# Mutating a nanobody against a Parabacteroides GTP pyrophosphokinase

The target is a GTP pyrophosphokinase from Parabacteroides, possibly just one domain of it. The binding site is mostly helical, with a short stretch of loop. It offers acidic side chains that can pair with positive charges, along with aromatic and aliphatic surfaces to pack against. All structures and binding outcomes here are computer predictions, not measurements.

Target sequence: MNYLDKAIQIATIVHSNQVDKAGKPYILHPLRVMFKMDTETEMIVAVLHDIMEDCKGITAYYLEKEGFAEDIVNTLIVLNRHNYLDYDAYIYEVAKNPIARKVKMADIVDNINVLRLDSVEEKDLQRIKKYHLAYNCLKNN

Starting nanobody: QVQLQESGGGLVQPGGSLRLSCAASGTDLGRYNSGWYRQAPGKERELVASITRGGRTYYAESVEGRFTISRDNVKNTLYLQMNSLKPEDTAMYYCRDAYTDSWGQGTQVTVSS

Folding the sequences together gives this model.
């Protein structure tokens, strides 16, 4: 099984029964981000970008044992928000990794699309403001 | 088998210093991010300081300028130098390894009065 197929399989299993803010299957989000990528390596990172953040038991060790290359696993560690004290530190480290930067920019574009929501609340507006600032920071790098 | 062993905690007066150590086996603290967390009674565990694979460090606002995280890759040991301690720093301190998502057992830091 090639590693892109493996990554899609793992993401589908791990995100099973998870839903997004609109109540749709969560797996659709990493798939949409993956389809915006240009290379197989970028697609693997994109489809897996939330699994360590959102799923207990999925570690860098697990991914290395599954055979993913060290640069892919390191990029996924960089993309794990839980490894950082605040959002600015997170975005700064993401900006320094070309693949993480590209994946995160696409992630932000997907997340900022409020048309998928039934309504827009004040917390959604604050999140949009944060995303806009982060996107411009990543774009200018 | 991953083991993270914290040490160096204890009772200290306000303004004092402590140096925490986290010795690791079965993992490599230098391979990915490592960090120190703390949990005060009745509160959630919070990240205090972290160090990236490349050695860049980050600190919670409440400890910045007073605490210093470092890592010795030869000894596979993570450190937290804690200066100018305050009663608010009283907590159980934990070491975390991002590679295996492993935690130590914790070491108690108590800043009296």
């Amino acid at each position: 099984m090639n590693y892109l197929d493996k990554a899609i399989q793992i993401a589908t299993i791990v995100h099973s029964n998870q839903v997004d803010k609109a109540g749709k299957p969560y797996i659709l989000h990493p798939l949409r981000v993956m389809f915006k990528m240009d290379t197989e390596t970028e697609m693997i990172v994109a489809v897996l970008h939330d699994i360590m953040e959102d799923c207990k038991g999925i570690t860098a060790y697990y991914l290395e044992k599954e055979g993913f290359a060290e640069d892919i696993v390191n990029t996924l560690i960089v993309l794990n928000r839980h490894n950082y004290l605040d959002y600015d530190a997170y975005i700064y480290e993401v900006a320094k990794n070309p693949i993480a930067r590209k994946v995160k920019m696409a992630d932000i574009v997907d997340n900022i699309n409020v048309l998928r929501l039934d309504s827009v609340e004040e917390k959604d507006l604050q999140r949009i403001k944060k995303y806009h600032l982060a996107y411009n920071c990543l774009k200018n790098n | 088998q991953v083991q993270l062993q914290e040490s160096g905690g204890g009772l200290v007066q306000p303004g004092g210093s402590l140096r925490l150590s986290c010795a690791a086996s079965g993992t490599d603290l230098g391979r990915y991010n490592s960090g120190w967390y703390r949990q005060a009674p009745g509160k959630e565990r919070e990240l205090v300081a972290s160090i990236t694979r490349g050695g860049r460090t980050y600190y919670a606002e409440s400890v910045e300028g007073r605490f210093t995280i470092s890592r010795d890759n030869v000894k596979n040991t993570l450190y937290l130098q804690m200066n100018s301690l305050k009663p608010e720093d009283t907590a159980m301190y934990y070491c975390r390894d991002a590679y295996t998502d492993s935690w130590g057992q914790g070491t108690q830091v108590t800043v009296s009065s």

Numbering runs sequentially along each chain, not by an antibody scheme. At the start, the binder's CDR1 loop lies near target E64 and E70, CDR2 reaches E70 and E93, and CDR3 rests on A60 and Y61. Each design mutates the best binder so far, called the parent, and is compared with it.

## Design 1: R31→K

R31→K, in CDR1, likely makes the binder tighter than its parent. Arginine forms salt bridges with target E64 and E70, while lysine keeps only the one to E64. Elsewhere, binder R56 gains packing against target K96. One well-placed charge may be enough here, though the contacts do not clearly explain the gain. This design becomes the parent.

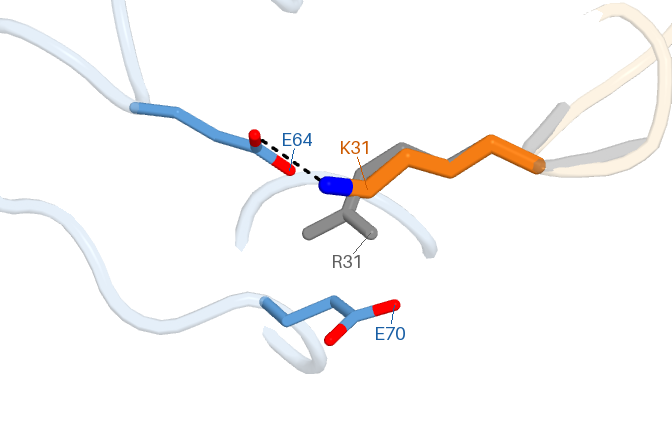
R31→K beside target E64 and E70, with the old side chain gray, the new one orange and target residues blue. These views use one predicted model apiece and draw its polar contacts as dashes; the text follows the consensus of the predictions, so the two can differ.

## Design 2: R56→K

The CDR2 mutation R56→K is predicted to reduce affinity. Arginine lies against target Y92, E93 and K96 and forms a salt bridge with E93, despite the like charge on K96. Lysine retains only the Y92 contact. Arginine's longer reach and broad guanidinium group probably matter, so the parent keeps R56.

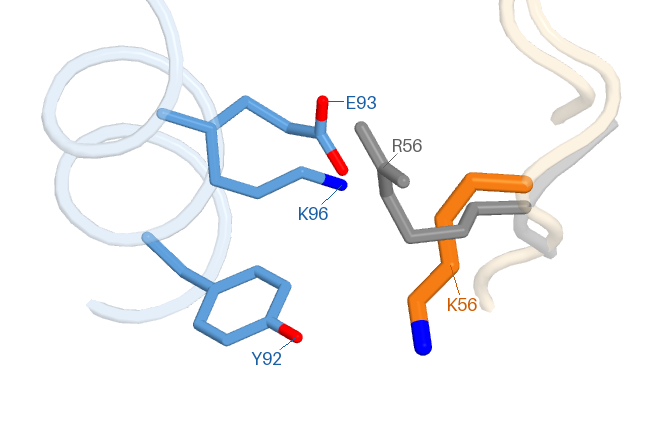
R56→K with target Y92, E93 and K96.

## Design 3: R53→Y and T100→F

Once R53→Y in CDR2 and T100→F in CDR3 are introduced, the modelled interaction weakens. Position 53 gives up its salt bridge to target E70, while F100 packs against target Y61 as threonine does. Binder K31 switches from target E64 to E70, and binder Y32 loses its contacts with A60 and E64. The lost charge is a plausible cause, but this design alone cannot separate the mutations. Neither is kept.

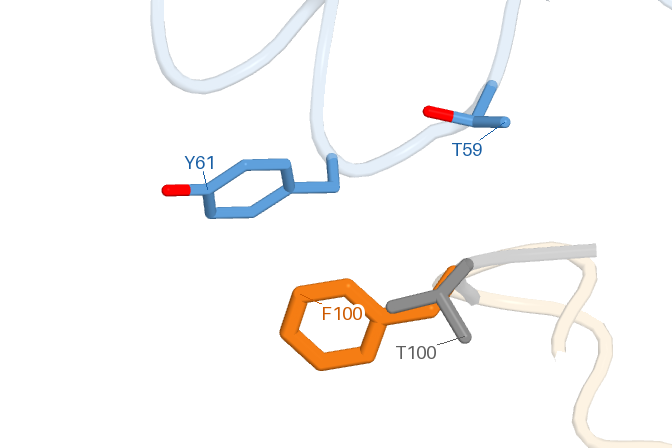
T100→F with target T59 and Y61.

## Design 4: Y99→K

Y99→K, in CDR3, likely gives a much looser binder and is dropped. The tyrosine packs against target A60, Y61 and E64 and hydrogen-bonds to E64, while its backbone pairs with that of A60 and Y61. With lysine, no reliable binding arrangement emerges. The ring may brace this backbone pairing in a way a flexible chain cannot.

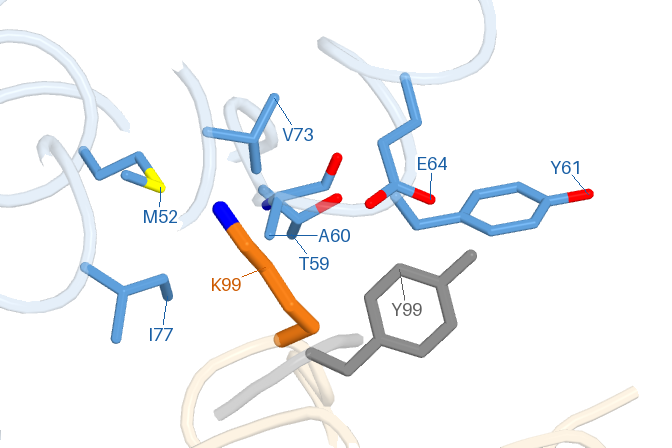
Y99→K laid onto the parent's pose, with target residues including A60, Y61 and E64.

## Design 5: Y58→S

Y58→S, in CDR2, is classed as lowering predicted affinity. Tyrosine covers target A89 and E93 and hydrogen-bonds to E93. Serine merely grazes target L85, and binder R56 loses its packing on target K96. Serine still has a hydroxyl, but seems too short to deliver it or to fill the space. Y58 stays.

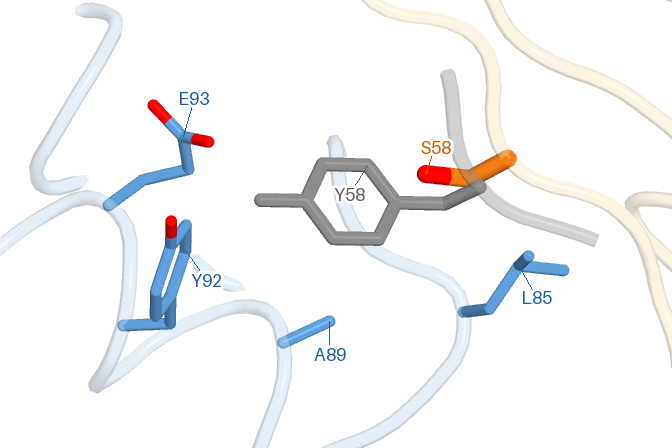
Y58→S with target L85, A89, Y92 and E93.

## Design 6: Y32→M

With Y32→M in CDR1, the predicted interaction weakens sharply. Tyrosine sits against target A60, V73, N74 and I77 and hydrogen-bonds to E64. The methionine variant cannot be placed on the target with confidence. Hydrophobicity alone appears insufficient, since methionine lacks both the rigid ring and the polar tip. The parent is unchanged.

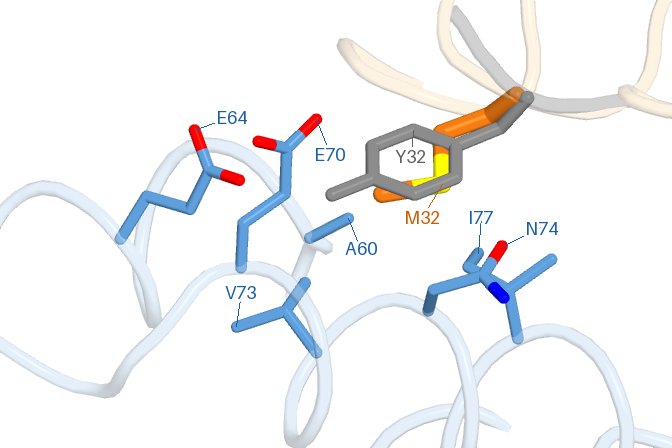
Y32→M with target A60, E64, E70, V73, N74 and I77.

## Design 7: S50→Y

S50→Y, in CDR2, is expected to leave the binder far looser than its parent. Serine only brushes target N83, whereas tyrosine packs against N83 and Y84. The added contact does not explain the loss, though a bulky ring may crowd this spot. S50 is retained.

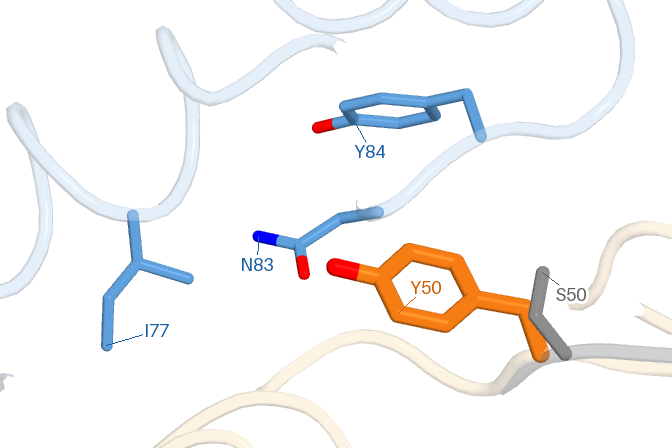
S50→Y with target I77, N83 and Y84.

## Design 8: R53→Y

On its own, R53→Y is predicted to be strongly affinity-reducing. The salt bridge to target E70 gives way to a glancing contact with N74. Binder K31 again moves from target E64 to E70, and binder Y32 loses packing on A60 and V73, suggesting that R53 also helps hold CDR1 in place. Design 3 suffers less, so T100→F may soften the loss. The parent stands.

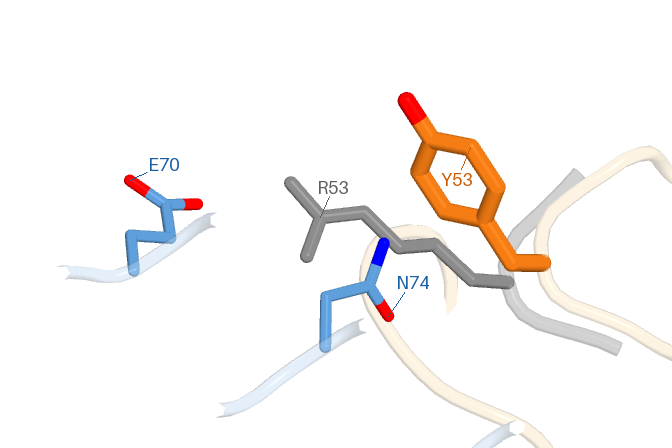
R53→Y with target E70 and N74.

## Design 9: G54→D

Once G54→D enters CDR2, the computed interaction strengthens. Neither glycine nor aspartate makes lasting contact with the target, so the contacts offer no explanation. Aspartate might steady the loop that carries binder R53 and R56, but that is conjecture. This design, with K31 and D54, becomes the parent.

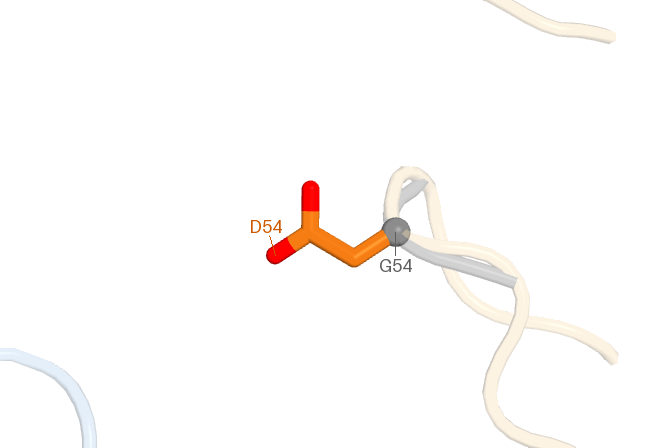
G54→D, with no target residue near enough to be drawn.

## Design 10: N33→I

N33→I, in CDR1, likely makes the binder neither tighter nor looser. Asparagine lightly touches target I77, N83 and Y84. Isoleucine packs more fully against N83 and Y84, but binder R56 loses packing on target E93. The two effects may cancel, and the mutation is not carried forward.

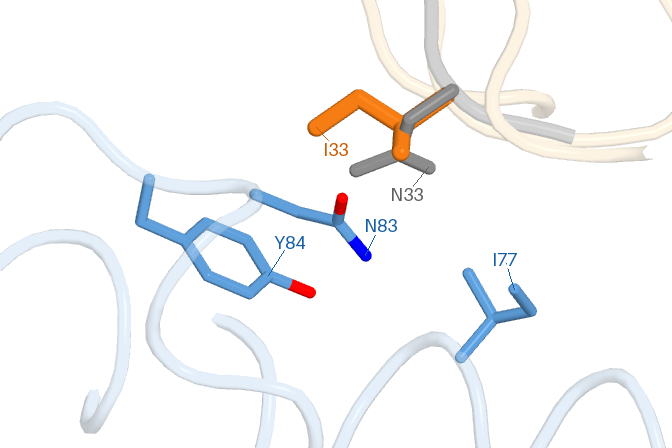
N33→I with target I77, N83 and Y84.

## Design 11: N33→D and Y58→A

The pair N33→D and Y58→A brings a large drop in predicted affinity. D33 retains only a faint contact with target I77, and A58 loses the tyrosine's hold on A89 and E93. Binder R56 loses packing on target E93 and K96, although binder Y32 gains some on E70. Removing the ring probably hurts, as in design 5, but a new negative charge facing an acidic site could contribute too. Both are discarded.

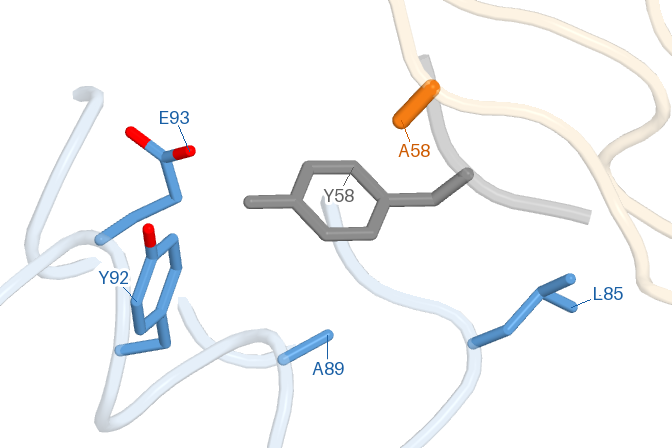
Y58→A with target L85, A89, Y92 and E93.

## Design 12: R53→S and Y58→F

After R53→S and Y58→F, the modelled interaction is far weaker, with no dependable pose. Serine lacks the charge that pairs with target E70, and phenylalanine lacks the hydroxyl that bonds to target E93. Because both change together, we cannot tell whether the ring alone would suffice at position 58. The parent stays.

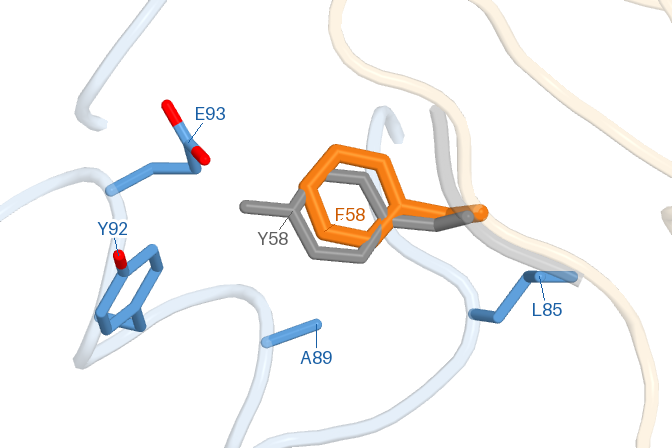
Y58→F with target L85, A89, Y92 and E93.

## Design 13: R53→H

R53→H probably loosens binding greatly and is set aside. Arginine bridges to target E70 and packs against N74, but histidine, shorter and mostly neutral, holds neither. Binder K31 picks up E70, binder Y32 loses target A60 and V73, and binder D54 comes near the like charge of target E93. As with tyrosine, losing this salt bridge seems to unsettle the neighbouring contacts.

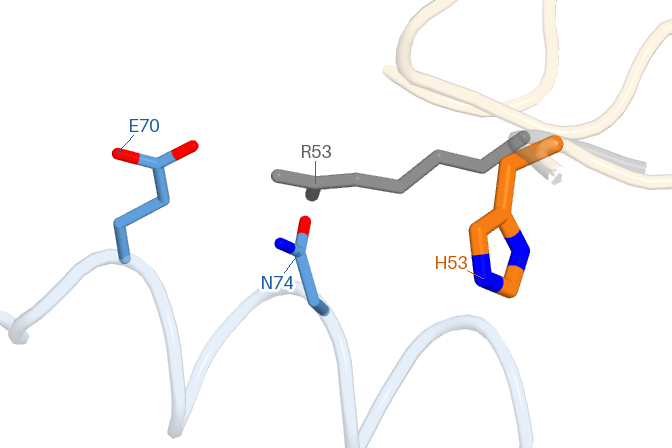
R53→H with target E70 and N74.

## Design 14: Y59→F

Y59→F, in CDR2, is predicted to be about neutral for affinity. Both rings just skim target L85, so the hydroxyl appears to add little. The parent keeps its tyrosine.

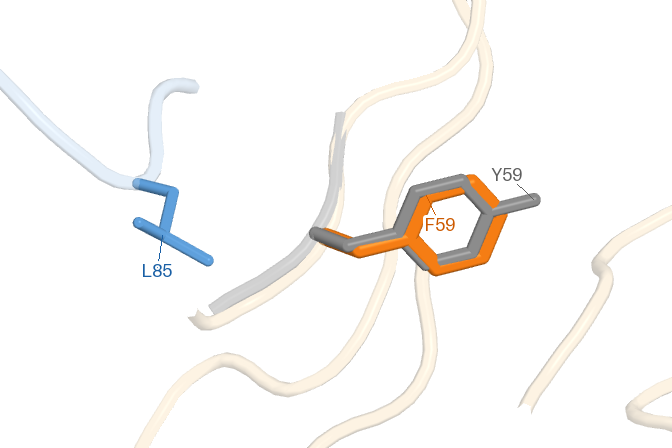
Y59→F with target L85.

## Design 15: Y59→M

With Y59→M, the predicted interaction persists essentially unaltered. Methionine makes the same marginal contact with target L85, which suggests that this edge position does not need a ring either. The parent is again unchanged.

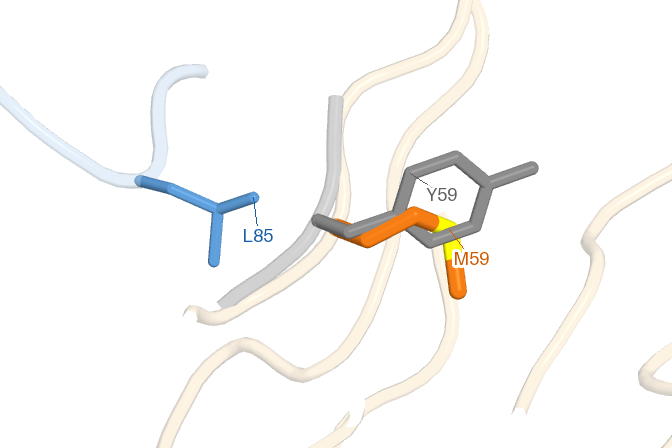
Y59→M with target L85.

## Design 16: T52→V and Y59→E

Together, T52→V and Y59→E in CDR2 likely make a tighter binder. Valine swaps threonine's hydroxyl for a methyl group and still packs against target E93. Binder E59 grazes target L85 as tyrosine does, and binder R56 loses packing on E93 but keeps its salt bridge. These contacts do not account for the gain, and neither mutation can be credited alone. Both are kept.

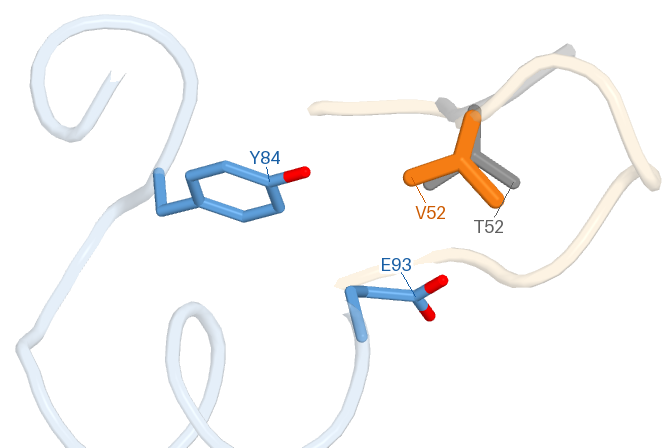
T52→V with target Y84 and E93.

## The final design

Design 16 is the best overall, carrying R31→K, T52→V, G54→D and Y59→E. It is predicted to bind far better than the starting nanobody, and its interface is modelled with confidence.

Final sequence: QVQLQESGGGLVQPGGSLRLSCAASGTDLGKYNSGWYRQAPGKERELVASIVRDGRTYEAESVEGRFTISRDNVKNTLYLQMNSLKPEDTAMYYCRDAYTDSWGQGTQVTVSS

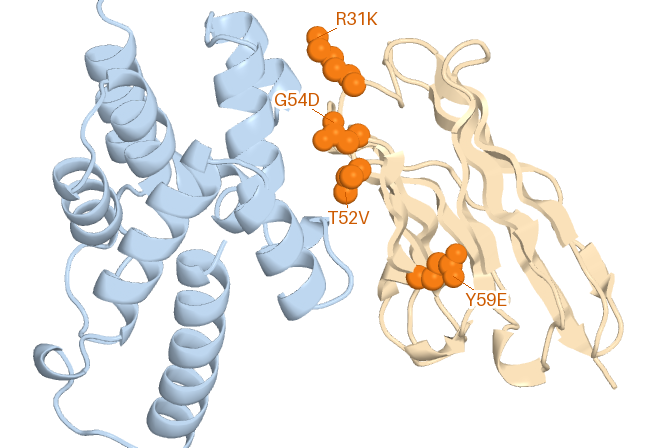
The final complex, with the target pale blue, the binder pale orange and side chains that differ from the start as orange spheres.

## What this target wants

The predictions favor three binder tyrosines that combine packing with a hydrogen bond. Y32 covers target A60, V73, N74 and I77, and Y99 lies along A60 and Y61, with both bonding to E64. Y58 covers target A89 and bonds to E93.

They also favor positive charges facing the target's glutamates: lysine at binder position 31 for E64, arginine at 53 for E70 and arginine at 56 for E93. Lysine and arginine are not interchangeable, so each position needs its own choice.

At the margins, binder position 59 accepts varied side chains and 33 tolerates isoleucine. D54 and the V52/E59 pair are favored for reasons the contacts leave open. The changes to avoid, by these predictions, are losing any of the three tyrosine rings, removing the charge at 53, shortening R56 to lysine and putting a bulky ring at 50.